User: What are the two sequences?

Expert: The target is a PaaI family thioesterase from an unclassified Salinisphaera: MSEVSPADIERMIADNVDLAEGFRFEVLDLADGARVKLHYNDRMLRLGGTISGPVLMMLVDTAMYAAVIAHAEHGQYGVTSHLNIEFLRRPPPAALIAKARLLRVGRRQVTGTVVIHSEGESRPVLHATGGYALFPPVRGA

The starting binder is a nanobody: EVQLVESGGGLVQAGESLRLSCAASGSISGFFVMGWYRQPPGKQREGVAAIWRFGAELYAESVKGRFAISKANAKNTVYLQMNSLRPEDTAVYYCKVVIALRPYWGQGTQVTVSS

The predicted pose of the binder on its target:
């Protein structure tokens, strides 16, 4: 069993998500999955002044991956089986907090949810459910 | 272990198109993020386009609307379609795939755009 800190995952994200667009991720904690902050950057905005869908999807993906690394290592080799996204509110130009939770960790699948809030806001901007299929199945996981 | 080999580079005139391919020697179906980077002459390597596991695509501002990243998991290949090429797109282009938080890099393919 590996013990992985928020700082370890944060560094791994920074080292590997380096498109040089000024996106900075912070891993706030891993206690109940993963809580990941995406710091605000003007490049996140679409025309109309709200944060774009692709940025939100990228944060969903990153938060889910962080939860998997911390709590279900075998899932890091899985392929996407499904993703359902509900865009609940238009996100204003602010930092985003994504909370990923793993709902099921099985030998052939990992399923979780991600909820995104604008920092300081109680109502979410996005809810997602996604899963990974493991092919071939992981033995003894 | 994954080896990445880029192809499709070459010399073209401004305004033309090229399609880069990055073929992997092993499975990339479990990738976290894949992308294309470039190093222009005398400059630092910079990101061009990336695609995440759930399908999010992000692009550098300088290439938005002209370049498109895609993948073919069955072929273990990631592509970069480059349209409306400009002299400033001249660079060595590198493929990167992140699997299990480990980056794998290709050796690069030269793209030269003459005015």
């Amino acid at each position: 069993m590996s013990e992985v800190s928020p700082a370890d995952i944060e560094r791994m994200i920074a080292d590997n998500v380096d498109l040089a667009e000024g996106f900075r991720f912070e891993v706030l904690d891993l206690a109940d999955g993963a809580r990941v902050k995406l710091h605000y950057n003007d490049r996140m905005l679409r025309l109309g002044g709200t944060i774009s869908g692709p940025v939100l999807m990228m944060l969903v993906d990153t938060a889910m991956y962080a939860a998997v690394i911390a709590h279900a290592e075998h899932g890091q080799y899985g392929v996407t089986s499904h993703l359902n996204i509900e865009f609940l509110r238009r996100p204003p130009p602010a930092a985003l907090i994504a909370k990923a939770r793993l709902l099921r960790v099985g030998r052939r699948q990992v399923t979780g949810t991600v909820v995104i809030h604008s920092e300081g806001e109680s109502r979410p901007v996005l809810h997602a459910t996604g899963g990974y299929a493991l092919f071939p199945p992981v033995r003894g996981a | 272990e994954v080896q990445l080999v880029e192809s499709g580079g070459g010399l073209v005139q401004a305004g033309e198109s090229l399609r880069l391919s990055c073929a992997a020697s092993g499975s990339i179906s479990g990738f976290f993020v894949m992308g294309w980077y470039r190093q222009p002459p005398g400059k630092q390597r910079e990101g061009v386009a990336a695609i995440w596991r759930f399908g999010a695509e992000l692009y550098a501002e300088s290439v938005k609307g002209r370049f498109a990243i895609s993948k073919a998991n069955a072929k273990n290949t990631v592509y970069l379609q480059m349209n409306s090429l400009r002299p400033e797109d001249t660079a060595v282009y590198y493929c990167k795939v992140v699997i299990a938080l480990r980056p794998y890099w290709g050796q690069g393919t030269q793209v030269t755009v003459s005015s």

User: Where does it sit?

Expert: Its CDR1 and CDR2 loops meet a target helix bearing Met58, Asp61 and Tyr65, while CDR3 reaches target Met12, Asn16 and Tyr77. Numbering is sequential along each chain, not by an antibody scheme. All structures and outcomes here are computed predictions about the interface, not measurements.

User: What happens with the binder changes phenylalanine 32 to methionine, tryptophan 52 to tyrosine and leucine 58 to valine?

Expert: Phe32 in CDR1 touches target Thr62 and Tyr65. In CDR2, Trp52 meets target Val17, Met58 and Asp61, and Leu58 a greasy patch around target Phe23. Predicted affinity holds about level, so the start remains the running best. The pose shifts: Tyr52 hydrogen-bonds to target Val17's backbone, but binder Tyr37 loses target Asp18, possibly an even trade.

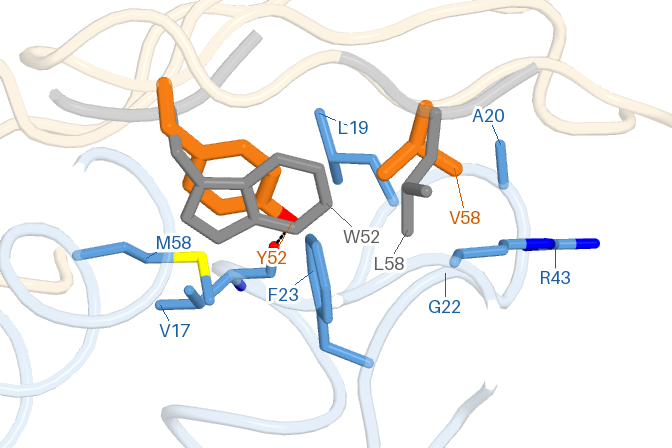
Leucine 58 to valine and tryptophan 52 to tyrosine near target Val17 and Phe23, with old side chains gray, new ones orange and target residues blue. Here and below, any dashes link polar atoms that lie close in one sampled model; some don't hold up in repeat predictions, and the text doesn't count them.

User: Methionine 34 to leucine?

Expert: This CDR1 residue has no steady target contact. The variant underperforms in silico. Leucine makes none either, so contacts don't explain the loss.

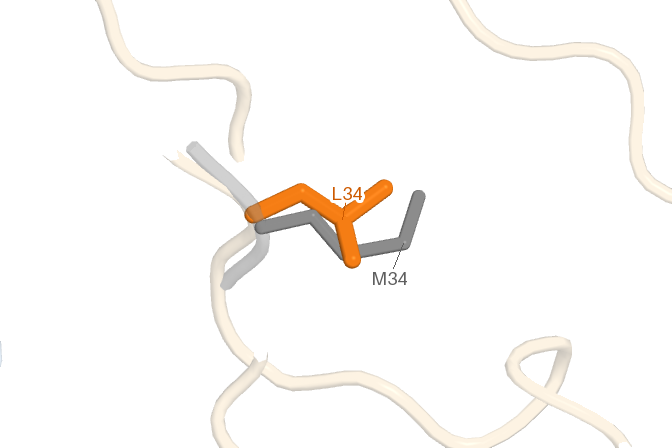
Methionine 34 to leucine, with no target residue close enough to draw.

User: Arginine 53 to tyrosine?

Expert: Arg53 in CDR2 lies against target Tyr65 and hydrogen-bonds to target Asp61 and Gly78. The predicted loss is large, with no reliable pose. A rigid ring probably cannot replace arginine's flexible reach.

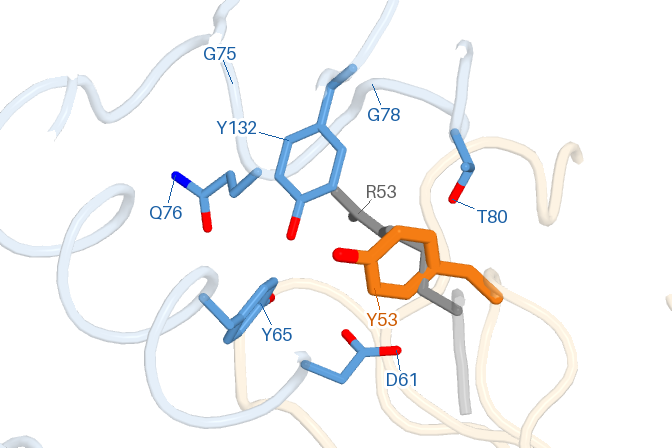
Arginine 53 to tyrosine, overlaid on the earlier pose near target Asp61, Tyr65 and Gly78.

User: Tryptophan 52 to tyrosine alone?

Expert: Trp52 rests on target Val17, Met58 and Asp61. Predicted affinity falls. Tyrosine again bonds to Val17's backbone, but leaves Asp61, while binder Tyr37 loses target Asp18. Here the new bond may not repay those losses.

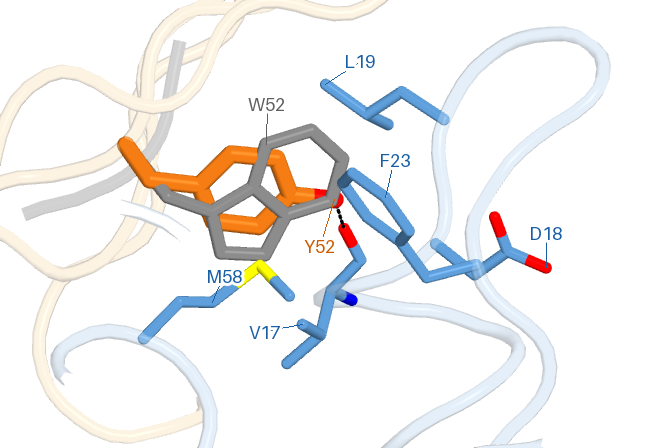
Tryptophan 52 to tyrosine near target Val17, Phe23 and Met58.

User: Tryptophan 52 to tyrosine with phenylalanine 54 to serine?

Expert: Trp52 has those same contacts. Phe54, also in CDR2, presses on target Asp61, Thr80, Leu83 and Tyr132, and its backbone bonds to Asp61. The pair outperforms the start in silico and becomes the running best. Ser54 keeps that bond and adds another to Asp61. Since tyrosine alone loses ground, serine appears responsible, probably because a hydroxyl suits a carboxylate better than a nonpolar ring does.

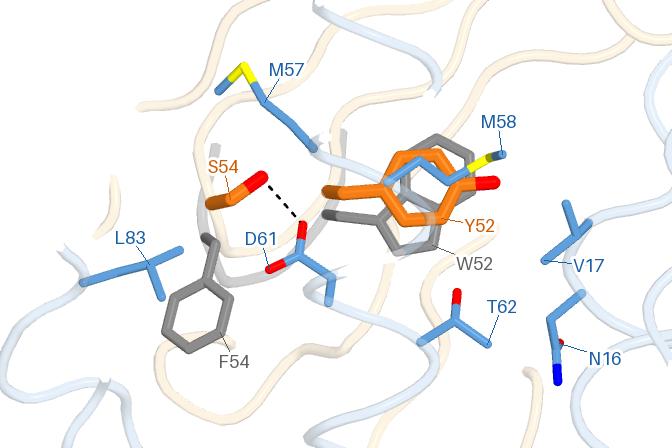
Phenylalanine 54 to serine and tryptophan 52 to tyrosine near target Val17, Met58 and Asp61.

User: Tyrosine 52 to asparagine, arginine 53 to glutamate and lysine 96 to tyrosine?

Expert: Tyr52 covers target Val17 and Met58, Arg53 bonds to target Gly78, and Lys96 in CDR3 bonds to target Asp15 and Asn16. Predicted affinity falls steeply, and no dependable pose emerges. Glutamate might repel target Asp61, though no change is isolated.

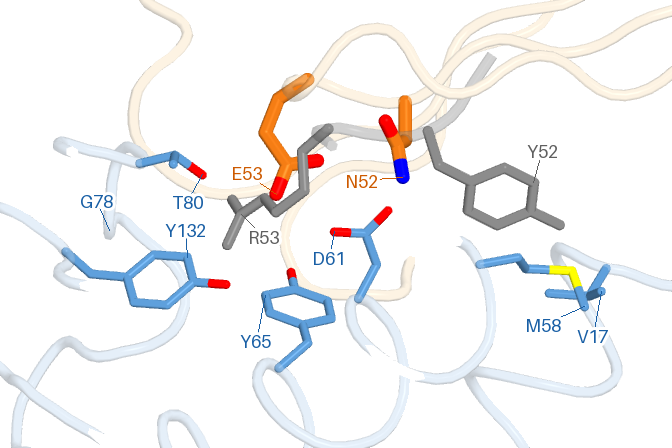
Tyrosine 52 to asparagine and arginine 53 to glutamate, overlaid on the earlier pose near target Met58 and Asp61.

User: Glycine 30 to serine?

Expert: Gly30 in CDR1 only grazes target Gly78 and Val79. The prediction is essentially unchanged, so the running best stands. Serine reaches target Tyr77, a contact that seems to add little.

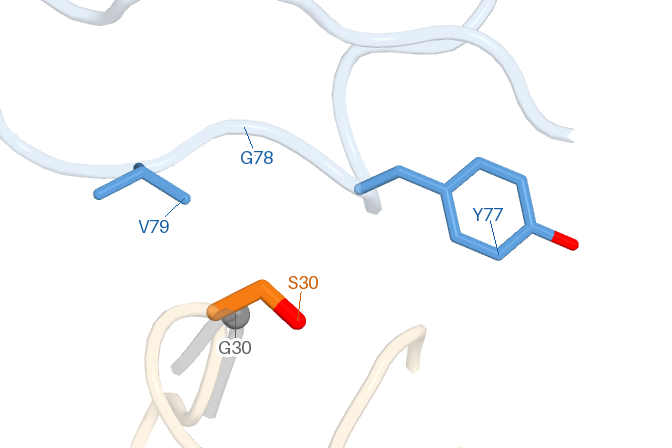
Glycine 30 to serine near target Tyr77, Gly78 and Val79.

User: Serine 54 to alanine?

Expert: Ser54 holds target Asp61 through both backbone and side chain. A large predicted loss follows. Alanine keeps the backbone bond and touches target Met57, but binder Arg53 loses target Gly78. The hydroxyl, rather than smallness alone, seems to matter.

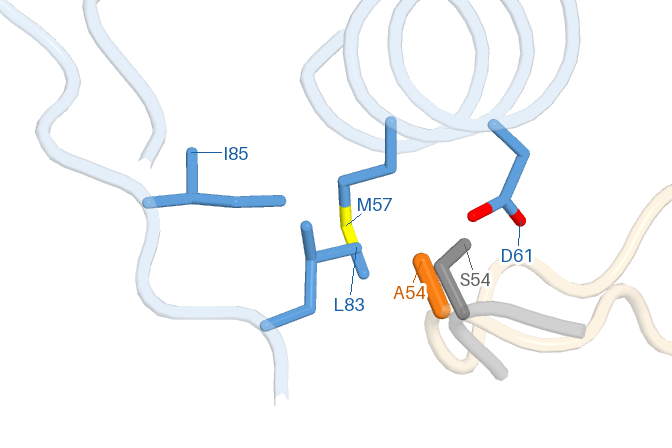
Serine 54 to alanine near target Met57 and Asp61.

User: Tyrosine 52 to glycine?

Expert: The ring sits on target Val17 and Met58. This variant badly underperforms in silico, with no trustworthy pose. Glycine presumably leaves that hydrophobic surface uncovered and loosens the loop.

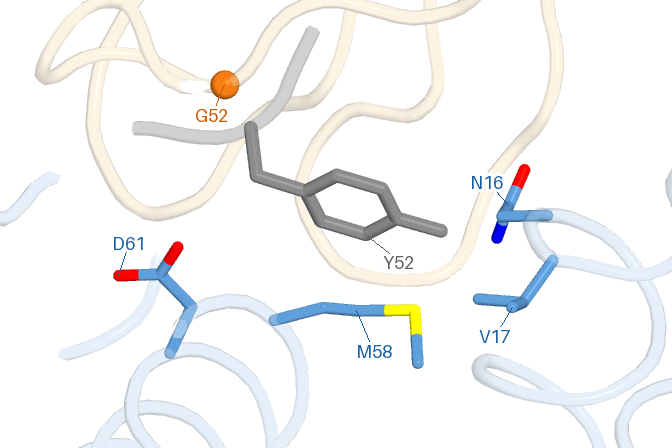
Tyrosine 52 to glycine, overlaid on the earlier pose near target Val17 and Met58.

User: Arginine 53 to lysine, glycine 55 to aspartate and leucine 58 to glycine?

Expert: Arg53 contacts target Asp61, Tyr65, Gly78 and Tyr132, Gly55 skims target Met57, and Leu58 covers target Phe23, Pro54 and Met58. Predicted affinity drops sharply. The pose shifts, the new residues make little contact, and binder Ser54 loses target Asp61. CDR2's grip is probably disrupted, with the blame undivided.

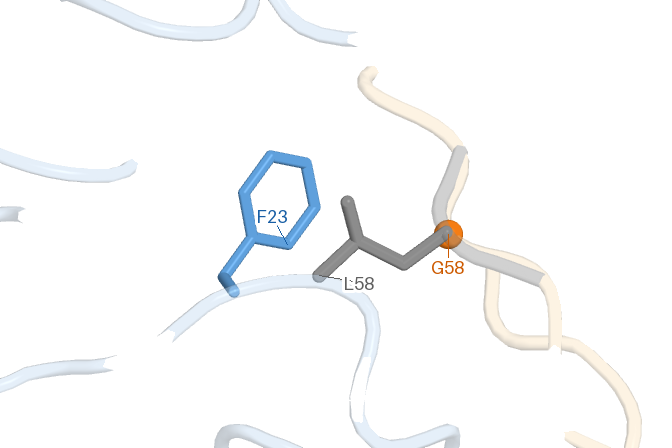
Leucine 58 to glycine near target Phe23, with the old binder overlaid on the new pose.

User: Valine 98 to serine and alanine 100 to serine?

Expert: In CDR3, Val98 touches target Asn16, and Ala100 target Gln76 and Tyr77. The result is a large predicted loss. Ser98 gains hydrogen bonds to Asn16, but Ser100 makes only glancing contact and binder Leu101 loses its bond to target Tyr65. The new bonds may not cover the cost of stripping water from polar groups.

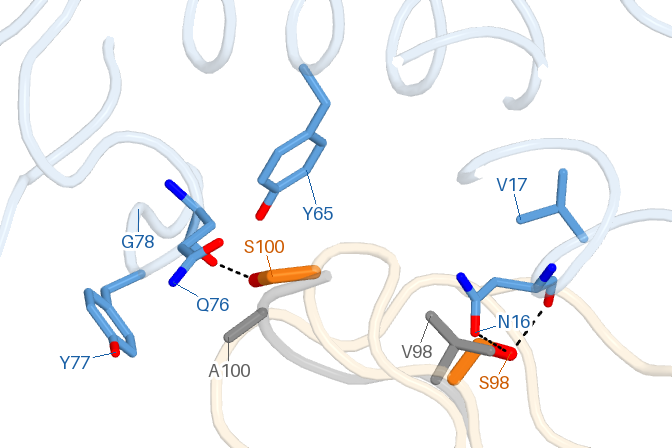
Valine 98 to serine and alanine 100 to serine near target Asn16, Gln76 and Tyr77.

User: Tyrosine 52 to tryptophan and arginine 53 to lysine?

Expert: Tyr52 meets target Val17 and Met58, while Arg53 spans target Asp61, Tyr65, Gly78 and Tyr132. Together the changes underperform in silico. Tryptophan adds contact with Asp61, whereas lysine keeps only Gly78 and Tyr132. Positive charge alone may be insufficient at 53, though either change could be responsible.

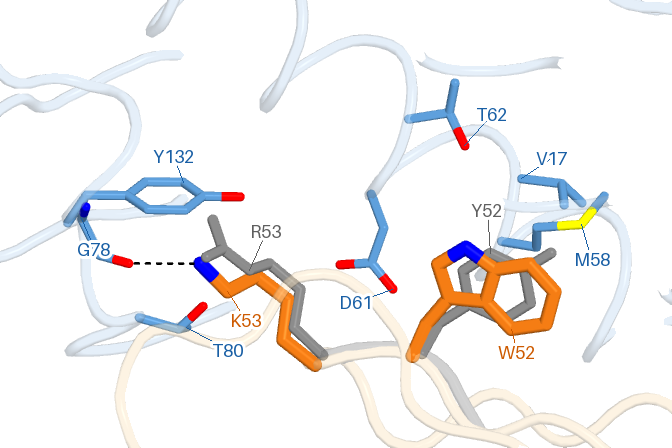
Tyrosine 52 to tryptophan and arginine 53 to lysine near target Met58, Asp61 and Gly78.

User: Glycine 30 to serine, alanine 100 to glycine and proline 103 to threonine?

Expert: Gly30 brushes target Gly78 and Val79, Ala100 touches target Gln76 and Tyr77, and Pro103 in CDR3 grazes target Asn16. Predicted affinity rises, and all three enter the running best. Ser30 meets Tyr77, Thr103 meets Asn16, and Gly100's backbone bonds to target Tyr65. Ser30 alone is neutral, so a more flexible CDR3 may be settling better, but neither change there is isolated.

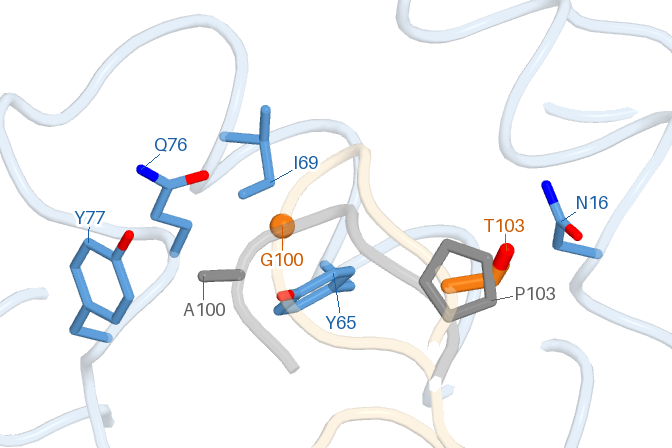
Alanine 100 to glycine and proline 103 to threonine near target Asn16 and Tyr65.

User: Methionine 34 to tryptophan, tyrosine 59 to methionine and isoleucine 99 to tryptophan?

Expert: Met34 is just within reach of target Leu19, Tyr59 in CDR2 skims target Ala20 and Glu21, and Ile99 in CDR3 rests on target Tyr77. This gives a predicted loss. Trp99 bonds to target Gln76's backbone, but binder Arg53 loses bonds to target Asp61 and Thr80. The added bulk may unsettle the loops.

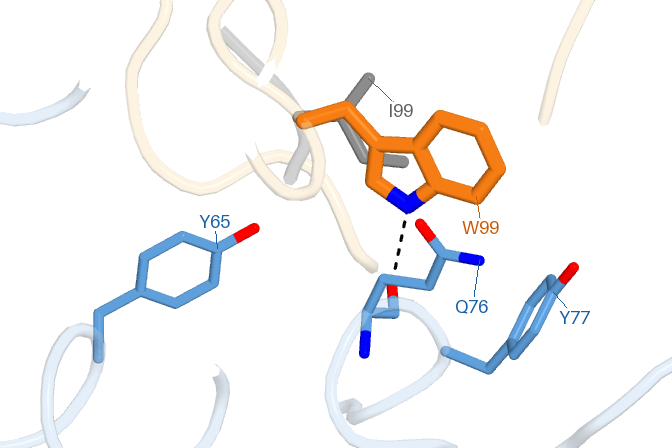
Isoleucine 99 to tryptophan near target Tyr65, Gln76 and Tyr77.

User: Serine 30 to tyrosine, valine 33 to glutamate and valine 98 to tyrosine?

Expert: Ser30 touches target Tyr77, Val33 in CDR1 target Leu19, and Val98 target Met12 and Asn16. Predicted affinity plunges, and the pose becomes uncertain. A charge against Leu19 or crowding by either ring could explain it.

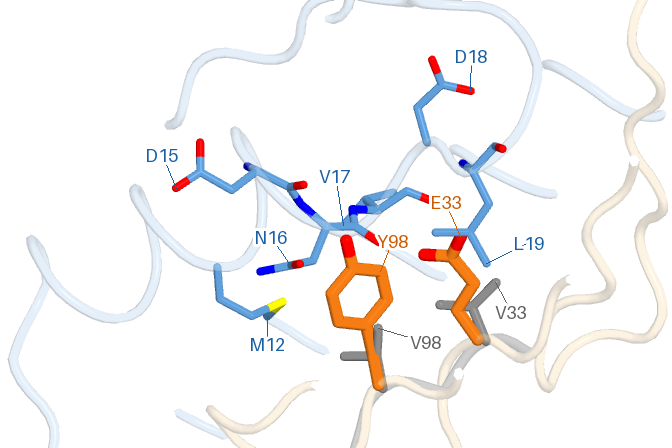
Valine 33 to glutamate and valine 98 to tyrosine, overlaid on the earlier pose near target Met12, Asn16 and Leu19.

User: Leucine 101 to valine?

Expert: Leu101 in CDR3 nestles against target Val4, Asp8, Ile9 and Met12. The variant brings a predicted gain and becomes the running best. Valine touches the same residues, and binder Arg53 loses a backbone bond to target Asp61, so contacts don't explain the gain. The shorter side chain may fit with less strain.

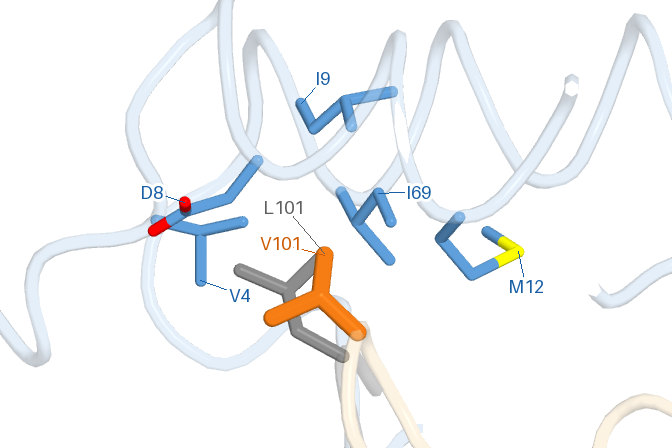
Leucine 101 to valine near target Val4, Asp8, Ile9 and Met12.

User: Which design is best overall?

Expert: That one, which far outperforms the start in silico and has a confidently predicted interface. It carries Ser30, Tyr52, Ser54, Gly100, Val101 and Thr103: EVQLVESGGGLVQAGESLRLSCAASGSISSFFVMGWYRQPPGKQREGVAAIYRSGAELYAESVKGRFAISKANAKNTVYLQMNSLRPEDTAVYYCKVVIGVRTYWGQGTQVTVSS

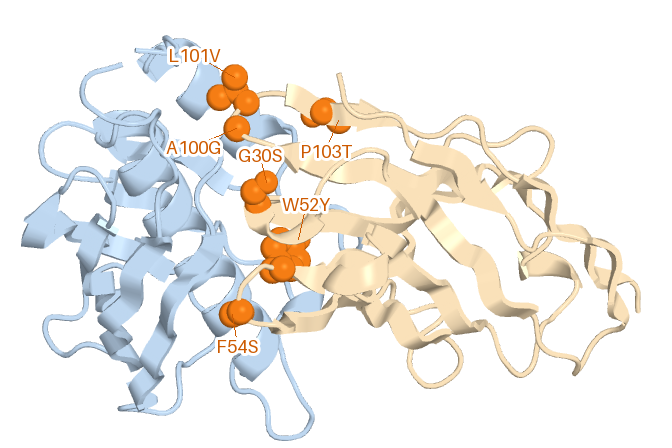
The final complex, with the target pale blue, the binder pale orange and side chains differing from the start as orange spheres.

User: What does this target want from a binder?

Expert: The predictions favor a CDR2 with an aromatic ring at 52 over target Val17 and Met58, arginine at 53 reaching target Gly78, Thr80 and Tyr132, and serine at 54 bonding to target Asp61. In CDR3 they favor compact valine at 101 against the helix bearing target Met12. Support is weaker for glycine at 100, threonine at 103 and nonpolar side chains at 33, 58 and 98, since these change only in groups.

They disfavor removing the ring at 52 or the hydroxyl at 54, and replacing Arg53 or Met34. Extra hydrogen bonds do not guarantee a predicted gain, especially when existing contacts are lost.